User: The target is a bacterial colicin D immunity protein domain-containing protein.

Target sequence: MNPKEKILYLLREYEAGNYETEDFCNEYTQIFNIELDYDSLSEAEYESLEELSNFTARFSPFEEDLKIINVYYDEKQVREKTRELIKKLNISFKK

Starting minibinder: MESYKKARKILRDEVLSGKIDISEEELAEMYSEEEGIPFEDAEKLLKRPFPFPILHIKLFVLLSQ

A model of the two together, with the target as the first chain:
Amino acid sequence: MNPKEKILYLLREYEAGNYETEDFCNEYTQIFNIELDYDSLSEAEYESLEELSNFTARFSPFEEDLKIINVYYDEKQVREKTRELIKKLNISFKK
Amino acid sequence: MESYKKARKILRDEVLSGKIDISEEELAEMYSEEEGIPFEDAEKLLKRPFPFPILHIKLFVLLSQ
Repeated sequence: MNPKEKILYLLREYEAGNYETEDFCNEYTQIFNIELDYDSLSEAEYESLEELSNFTARFSPFEEDLKIINVYYDEKQVREKTRELIKKLNISFKK
Repeated sequence: MESYKKARKILRDEVLSGKIDISEEELAEMYSEEEGIPFEDAEKLLKRPFPFPILHIKLFVLLSQ
């Protein structure tokens, strides 16, 4: 799969509950920062995916990290931002 | 006239190639200033256990300049 197809797969599986949040965040962040060809994205696609990358890159499953003000995000915040992205980009998951 | 996504692509290539080199201390200072958080908290972000938060934060601060 190309990097954009990998992102769509991750979004689908995460929304379906088939991915742990830690694993989703690690894979999403790596693909967005390293693999993704930004020229393959519209401006709207880039802005939304980049916004989500700020959340996935700062995810922590640890309570001690989340006590640090404005540094880390929890699972609820990552899921909410992911749903916002799916709605904003009008993504339809078809098999 | 470059879009933000084109700028990020160029900066990514320059960071990955070593053409841009930011120390961890410089990065924490830039991030703290940009986000309006204490320096100590920015340092903790840079020590995340997950891969590639350093590259993400470098691109974030560079694009915010």

The structures and binding effects discussed here, however plausible, are computed rather than measured.

Where does a binder with Arg8Lys and Leu45Met stand relative to the starting sequence?

Advisor: Behind it in predicted binding, so the start remains the parent sequence. Binder Arg8, in helix 1, lies against target Phe32, Tyr38 and Tyr46, hydrogen-bonds to Asn33 and Tyr38, and forms a salt bridge with Glu50. Binder Leu45, in helix 3, rests on target Arg58, Val71 and Tyr72. The mutant cannot be placed reliably, and either mutation could be responsible.

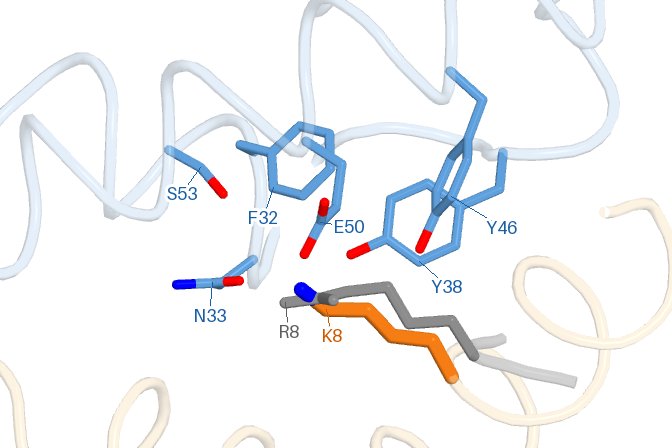
Arg8Lys, with the old side chain gray, the new one orange, and target residues including Tyr38 and Glu50 blue. Only one of the repeated predictions is pictured each time, with dashes for its possible hydrogen bonds; the text goes by what most predictions agree on, which may be fewer bonds.

User: Does the Leu59Phe mutant bind more tightly than the parent sequence?

Advisor: No, it is predicted to bind less tightly. Binder Leu59, in helix 4, has no persistent target contact, and the mutant's placement is uncertain, so contacts do not explain the loss.

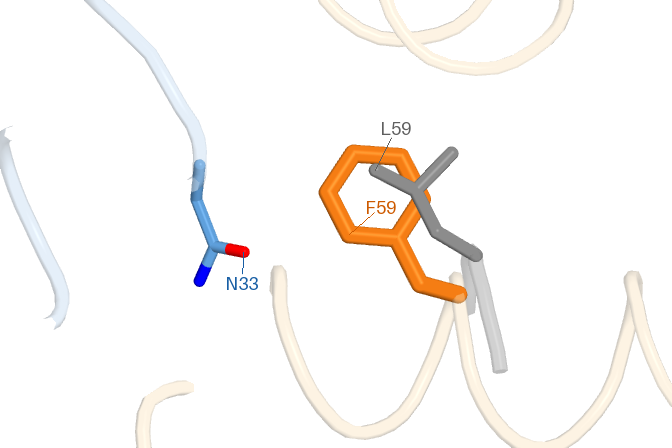
Leu59Phe with target Asn33.

User: Describe the change in predicted affinity from Leu16Glu with Ile22Lys.

Advisor: It falls sharply. Neither binder Leu16, in helix 1, nor Ile22, in a loop, steadily touches the target, and no dependable complex emerges. Charging two hydrophobic positions may disturb the binder's own fold.

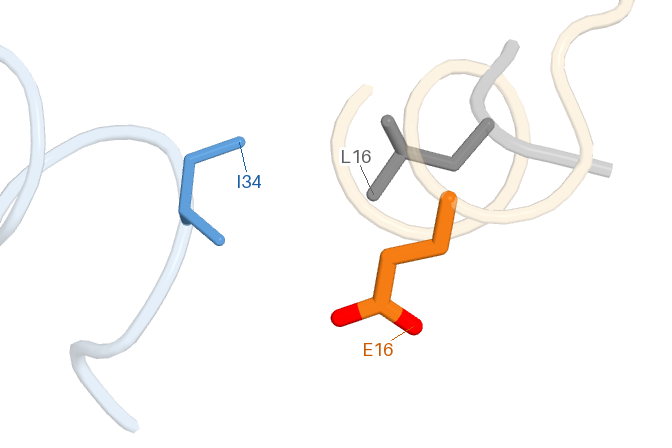
Leu16Glu, overlaid on the parent's pose, with target Ile34.

User: Does Lys9Trp with His56Leu damage the interface?

Advisor: Yes, predicted binding suffers badly. Binder Lys9, in helix 1, pairs with target Asp37 and Asp39, while binder His56, in helix 4, hydrogen-bonds to target Asn33 and Asn54. Hydrophobic replacements plausibly suit these polar partners poorly, but the mutant has no trustworthy pose and the two effects cannot be separated.

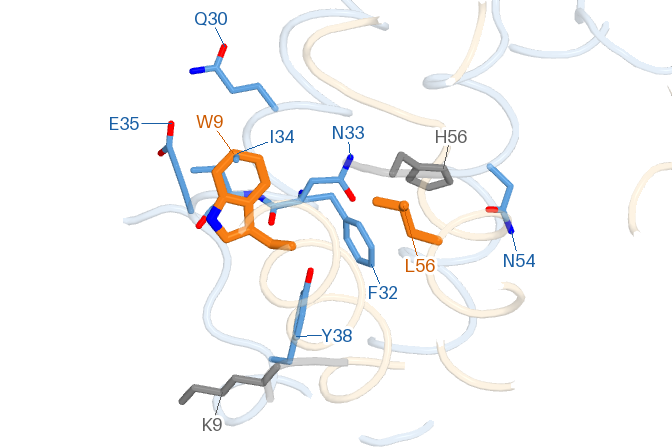
Lys9Trp and His56Leu, overlaid on the parent's pose, with target Asn33, Tyr38 and Asn54.

User: Where does Arg8Gln with Leu45Ile stand?

Advisor: About level in predicted binding, and the parent sequence stays. Binder Gln8 gives up the bridge to target Glu50 but packs against and hydrogen-bonds to Tyr38 and Tyr46. Binder Ile45 keeps target Val71 and Tyr72 while losing Arg58. New contacts, including a salt bridge from binder Arg48 to target Asp65, may compensate.

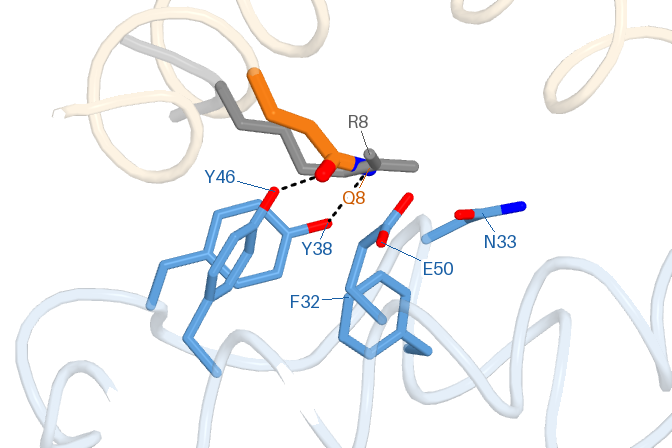
Arg8Gln with target Tyr38, Tyr46 and Glu50.

User: Does Phe50Tyr make binding tighter?

Advisor: No, it is modelled as about equally tight and is not kept. The binder's loop residue Phe50 only grazes target Glu22. Tyrosine hydrogen-bonds to that residue and lies against target Pro61 and Phe62, yet the added contacts bring no clear gain.

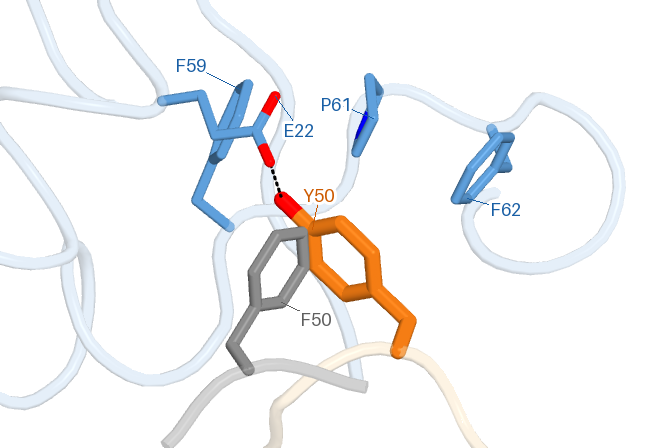
Phe50Tyr, with the parent overlaid on the mutant's pose, beside target Glu22, Pro61 and Phe62.

User: How does predicted affinity change with Tyr4Ala and Phe50Asn?

Advisor: It rises, and this mutant becomes the parent sequence. Binder position 4, in helix 1, only brushes target Tyr46 before and after, while binder Asn50 gains a hydrogen bond to target Asn26. A compact amide may suit that polar neighbour, though neither mutation is tested alone.

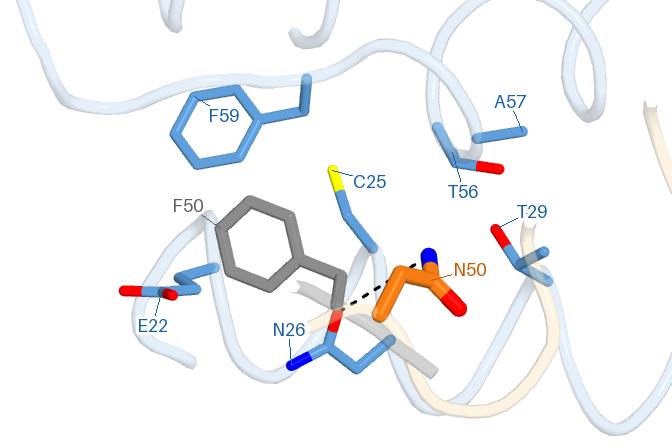
Phe50Asn with target Glu22, Asn26 and Thr29.

User: Would Arg8His with Glu35Leu harm the interface?

Advisor: Yes, binding is expected to suffer. Binder His8 retains the aromatic contacts but loses target Asn33 and Glu50. In binder helix 2, Leu35 merely rests against target Arg58, where glutamate makes a salt bridge. Hydrogen bonds from binder Tyr31, Arg48 and Asn50 also disappear, so the cost may be spread widely.

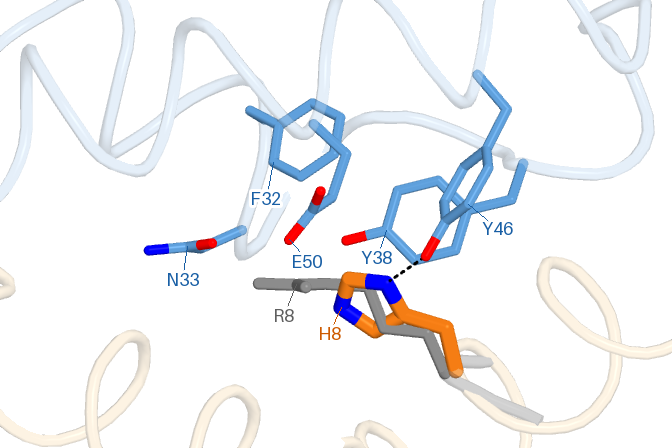
Arg8His with target Phe32, Tyr38, Tyr46 and Glu50.

User: Where does Arg8Tyr stand relative to the parent sequence?

Advisor: Far behind in predicted binding. No reliable pose emerges, but a rigid, bulky ring probably fits poorly where the binder's flexible arginine lies against target Phe32, Tyr38 and Tyr46.

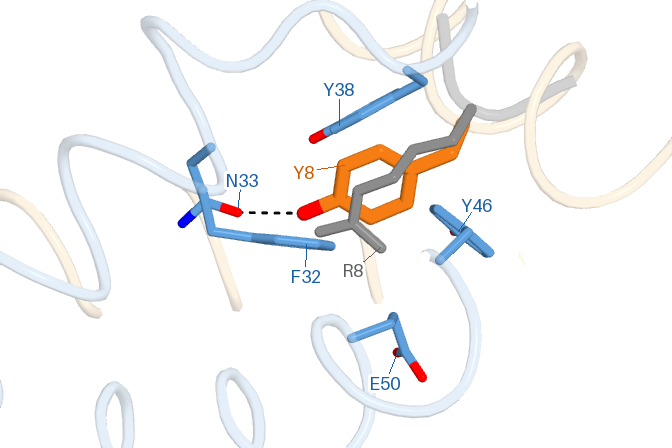
Arg8Tyr with target Phe32, Tyr38 and Tyr46.

User: Does the mutant with Lys44Ser and Pro53Ala bind more tightly?

Advisor: Yes, according to the prediction, and both mutations join the parent sequence. In binder helix 3, Lys44 skims target Ile68 and Tyr72, whereas Ser44 makes a backbone hydrogen bond to the latter. Binder Ala53 lightly touches target Thr29 and Ala57, where proline has no lasting contact. Removing proline might also steady helix 4, but either mutation could supply the gain.

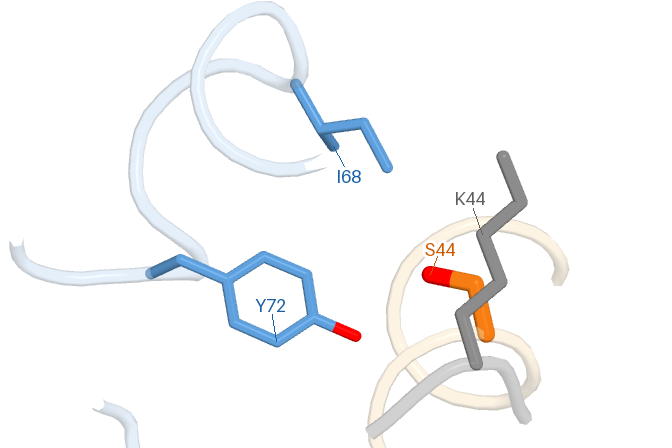
Lys44Ser with target Ile68 and Tyr72.

User: Describe what His56Asn does to predicted affinity.

Advisor: It rises, and the mutation is carried forward. In the current parent, binder His56 hydrogen-bonds to target Ser53 and Asn54. Asparagine instead links target Asn33 and Ser53 while staying against Ala57, suggesting that a small amide fits this polar patch better. Binder Arg12 also gains a hydrogen bond to the backbone of target Ile34, and binder Tyr31 settles against target Arg58.

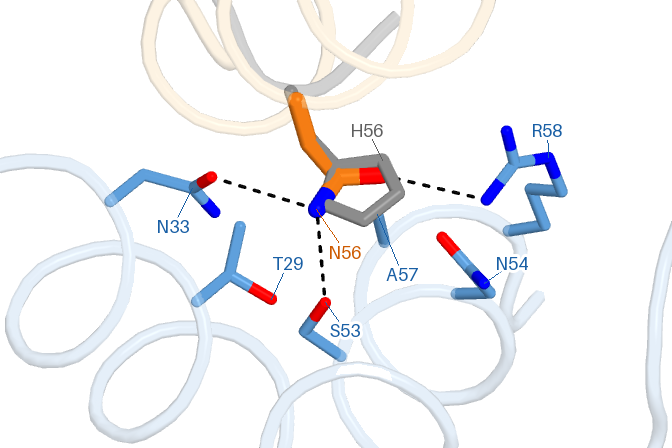
His56Asn with target Asn33, Ser53, Asn54 and Ala57.

User: Does Lys9Met damage the interface?

Advisor: Yes, predicted binding suffers. Methionine touches target Tyr38 and Asp39 but cannot reproduce lysine's salt bridges to Asp37 and Asp39. The side chains are similar in size, which points to the positive charge as the useful feature.

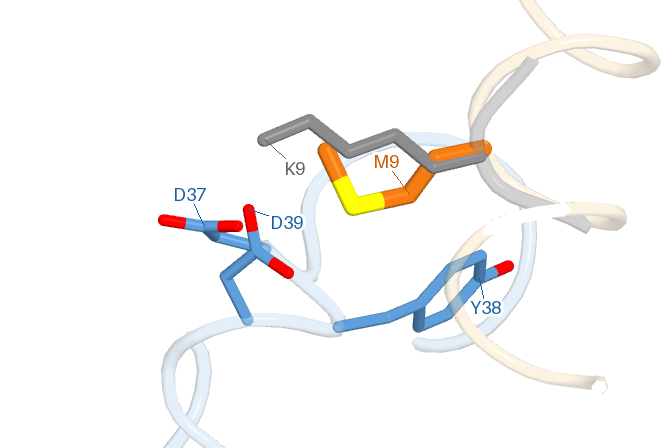
Lys9Met with target Asp37, Tyr38 and Asp39.

User: Where does Lys5Glu with Phe60Ile stand?

Advisor: Far behind the parent sequence in modelled binding. Binder Lys5, in helix 1, lies along target Tyr38, Glu43 and Tyr46 and hydrogen-bonds to the Leu41 backbone. Glutamate keeps only Tyr46. Binder Ile60, in helix 4, meets target Asn54, which phenylalanine scarcely reaches. Repulsion between glutamate and this acidic surface is a plausible cause, though it is not isolated.

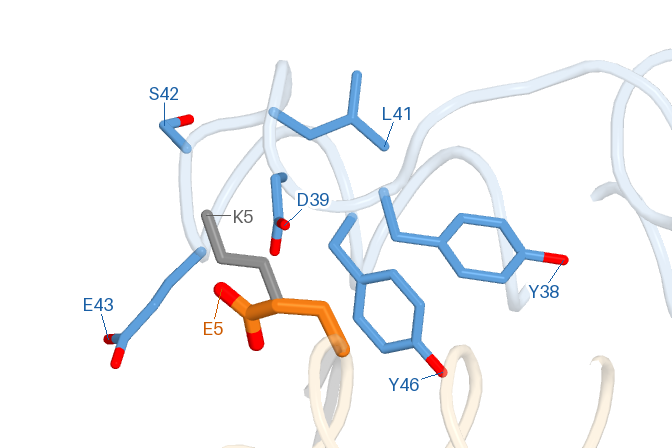
Lys5Glu with target Tyr38, Leu41, Glu43 and Tyr46.

User: Does Ala53Ile tighten binding?

Advisor: No, predicted binding is much weaker. Both side chains touch target Ala57, but binder Leu16 and Tyr31 lose their packing against target Ile34 and Arg58, respectively. The larger, branched residue may keep the binder from seating fully.

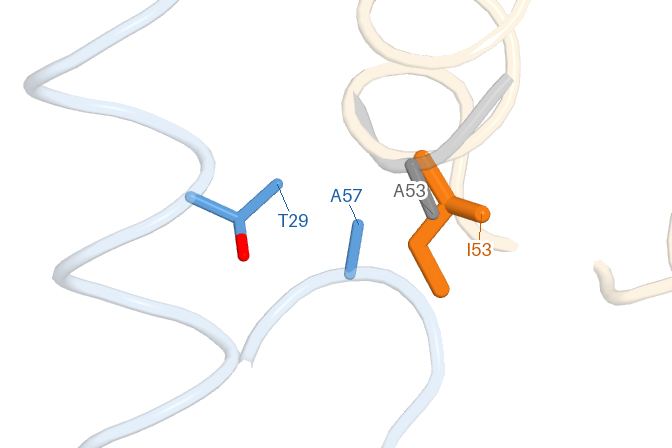
Ala53Ile with target Thr29 and Ala57.

User: What happens to predicted affinity with Arg8Lys and Asn56Lys?

Advisor: It falls steeply. Both lysines form salt bridges with target Glu50, but binder Lys8 loses target Phe32 and Asn33. Binder Ser3, Lys6 and Leu16 also let go of target Glu43, Asp39 and Ile34, respectively. The extra charge pair apparently cannot offset these losses around helix 1.

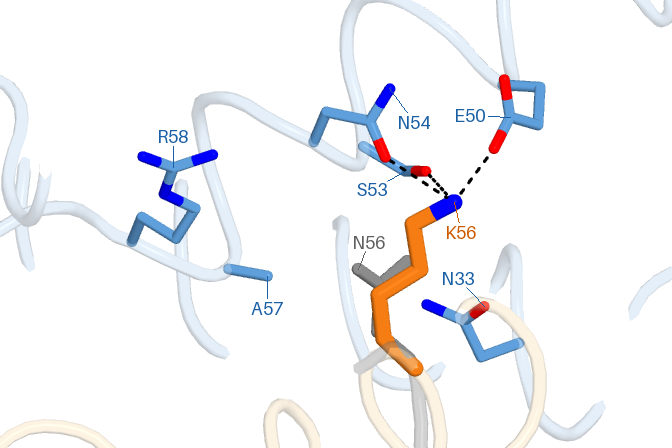
Asn56Lys with target Asn33, Glu50, Ser53 and Asn54.

User: Would Leu11Ile with Phe52Ser hurt the interface?

Advisor: No, binding is expected to hold, though the parent sequence stays. Binder position 11, in helix 1, makes no consistent target contact either way. In helix 4, binder Ser52 still touches target Thr29, Gln30 and Ile34, so an aromatic ring seems dispensable there.

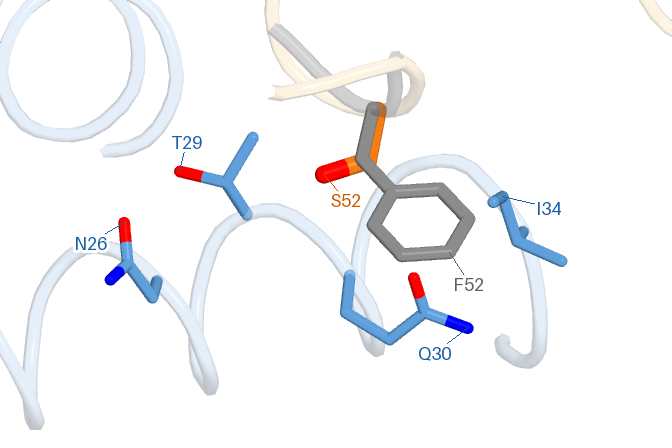
Phe52Ser with target Thr29, Gln30 and Ile34.

User: How does Lys6Leu with Arg48Met compare with the parent sequence?

Advisor: It is roughly level in predicted binding and is not adopted. In helix 1, binder Leu6 loses the salt bridge to target Asp39. Binder Met48, in a loop, trades hydrogen bonds to the backbone of target Ala57 and Phe59 for contact with Tyr72. Either those polar links add little or the new packing makes up for them.

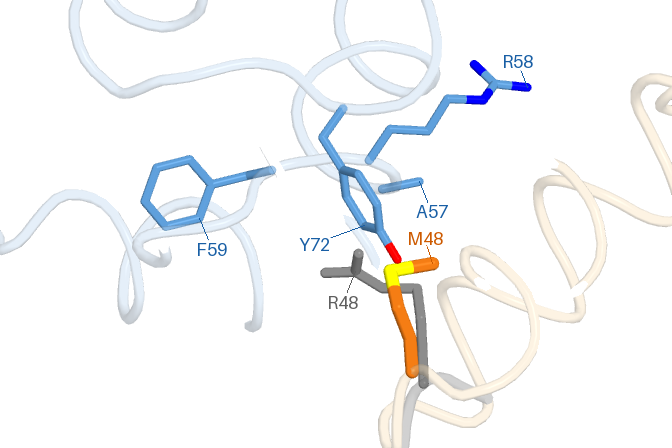
Arg48Met with target Ala57, Phe59 and Tyr72.

User: Does the mutant with Arg8Lys and Leu16Phe bind more tightly?

Advisor: No, far less tightly in the prediction. Binder Phe16 touches target Ile34, as leucine does. Binder Lys8 keeps the bridge to target Glu50 but again loses Phe32 and Asn33. Every mutant containing Arg8Lys falls behind, suggesting that charge alone cannot replace arginine's broad hydrogen-bonding group, although each carries a second mutation.

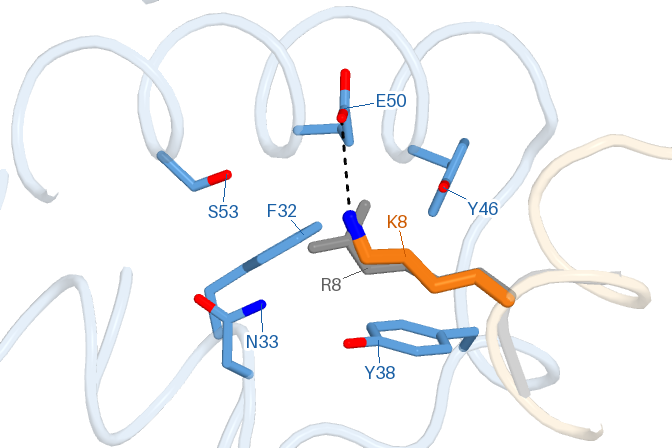
Arg8Lys with target Phe32, Asn33 and Glu50.

User: Which design is best overall?

Advisor: The one carrying Tyr4Ala, Lys44Ser, Phe50Asn, Pro53Ala and His56Asn. Its predicted binding is far better than the start's, and its interface is modelled with confidence.

Final sequence: MESAKKARKILRDEVLSGKIDISEEELAEMYSEEEGIPFEDAESLLKRPNPFAILNIKLFVLLSQ

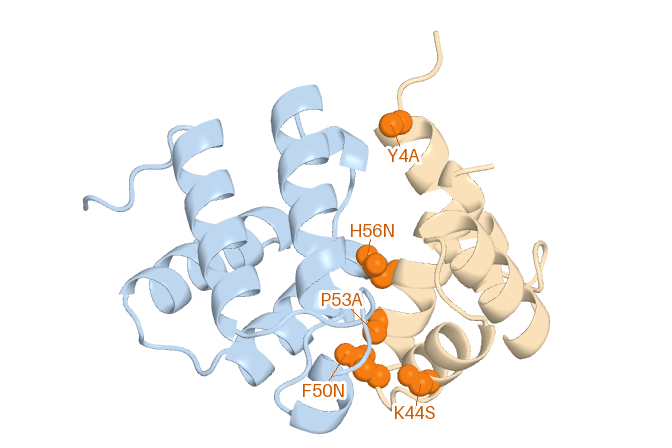
The final complex, with the target pale blue, the binder pale orange, and side chains that differ from the start as orange spheres.

User: What does this target want from a binder?

Advisor: The predictions favor long, positive side chains on helix 1, facing the acidic and aromatic surface around target Tyr38. Binder Lys5 and Arg12 hydrogen-bond to the target backbone, and binder Lys9 pairs with target Asp37 and Asp39. Binder Arg8 combines aromatic packing with bonds to target Asn33 and Glu50. Of its replacements, only glutamine, alongside Leu45Ile, holds level.

Elsewhere they favor compact residues: asparagine at binder position 56, linking target Asn33 and Ser53, and alanine at binder position 53, against target Ala57. Binder Ser44 and Asn50 fit this pattern, though each arrives with another mutation. Binder Tyr31 and Leu45 cover target Arg58, and binder Leu55 covers target Ile34, while binder positions 6, 48 and 52 appear more tolerant.

The predictions argue against tyrosine at binder position 8, losing the charge at 9 and branched bulk at 53. Less directly, the paired mutations warn against an acid at 5, lysine or histidine at 8, leucine or lysine at 56, and charges at the hydrophobic positions 16 and 22.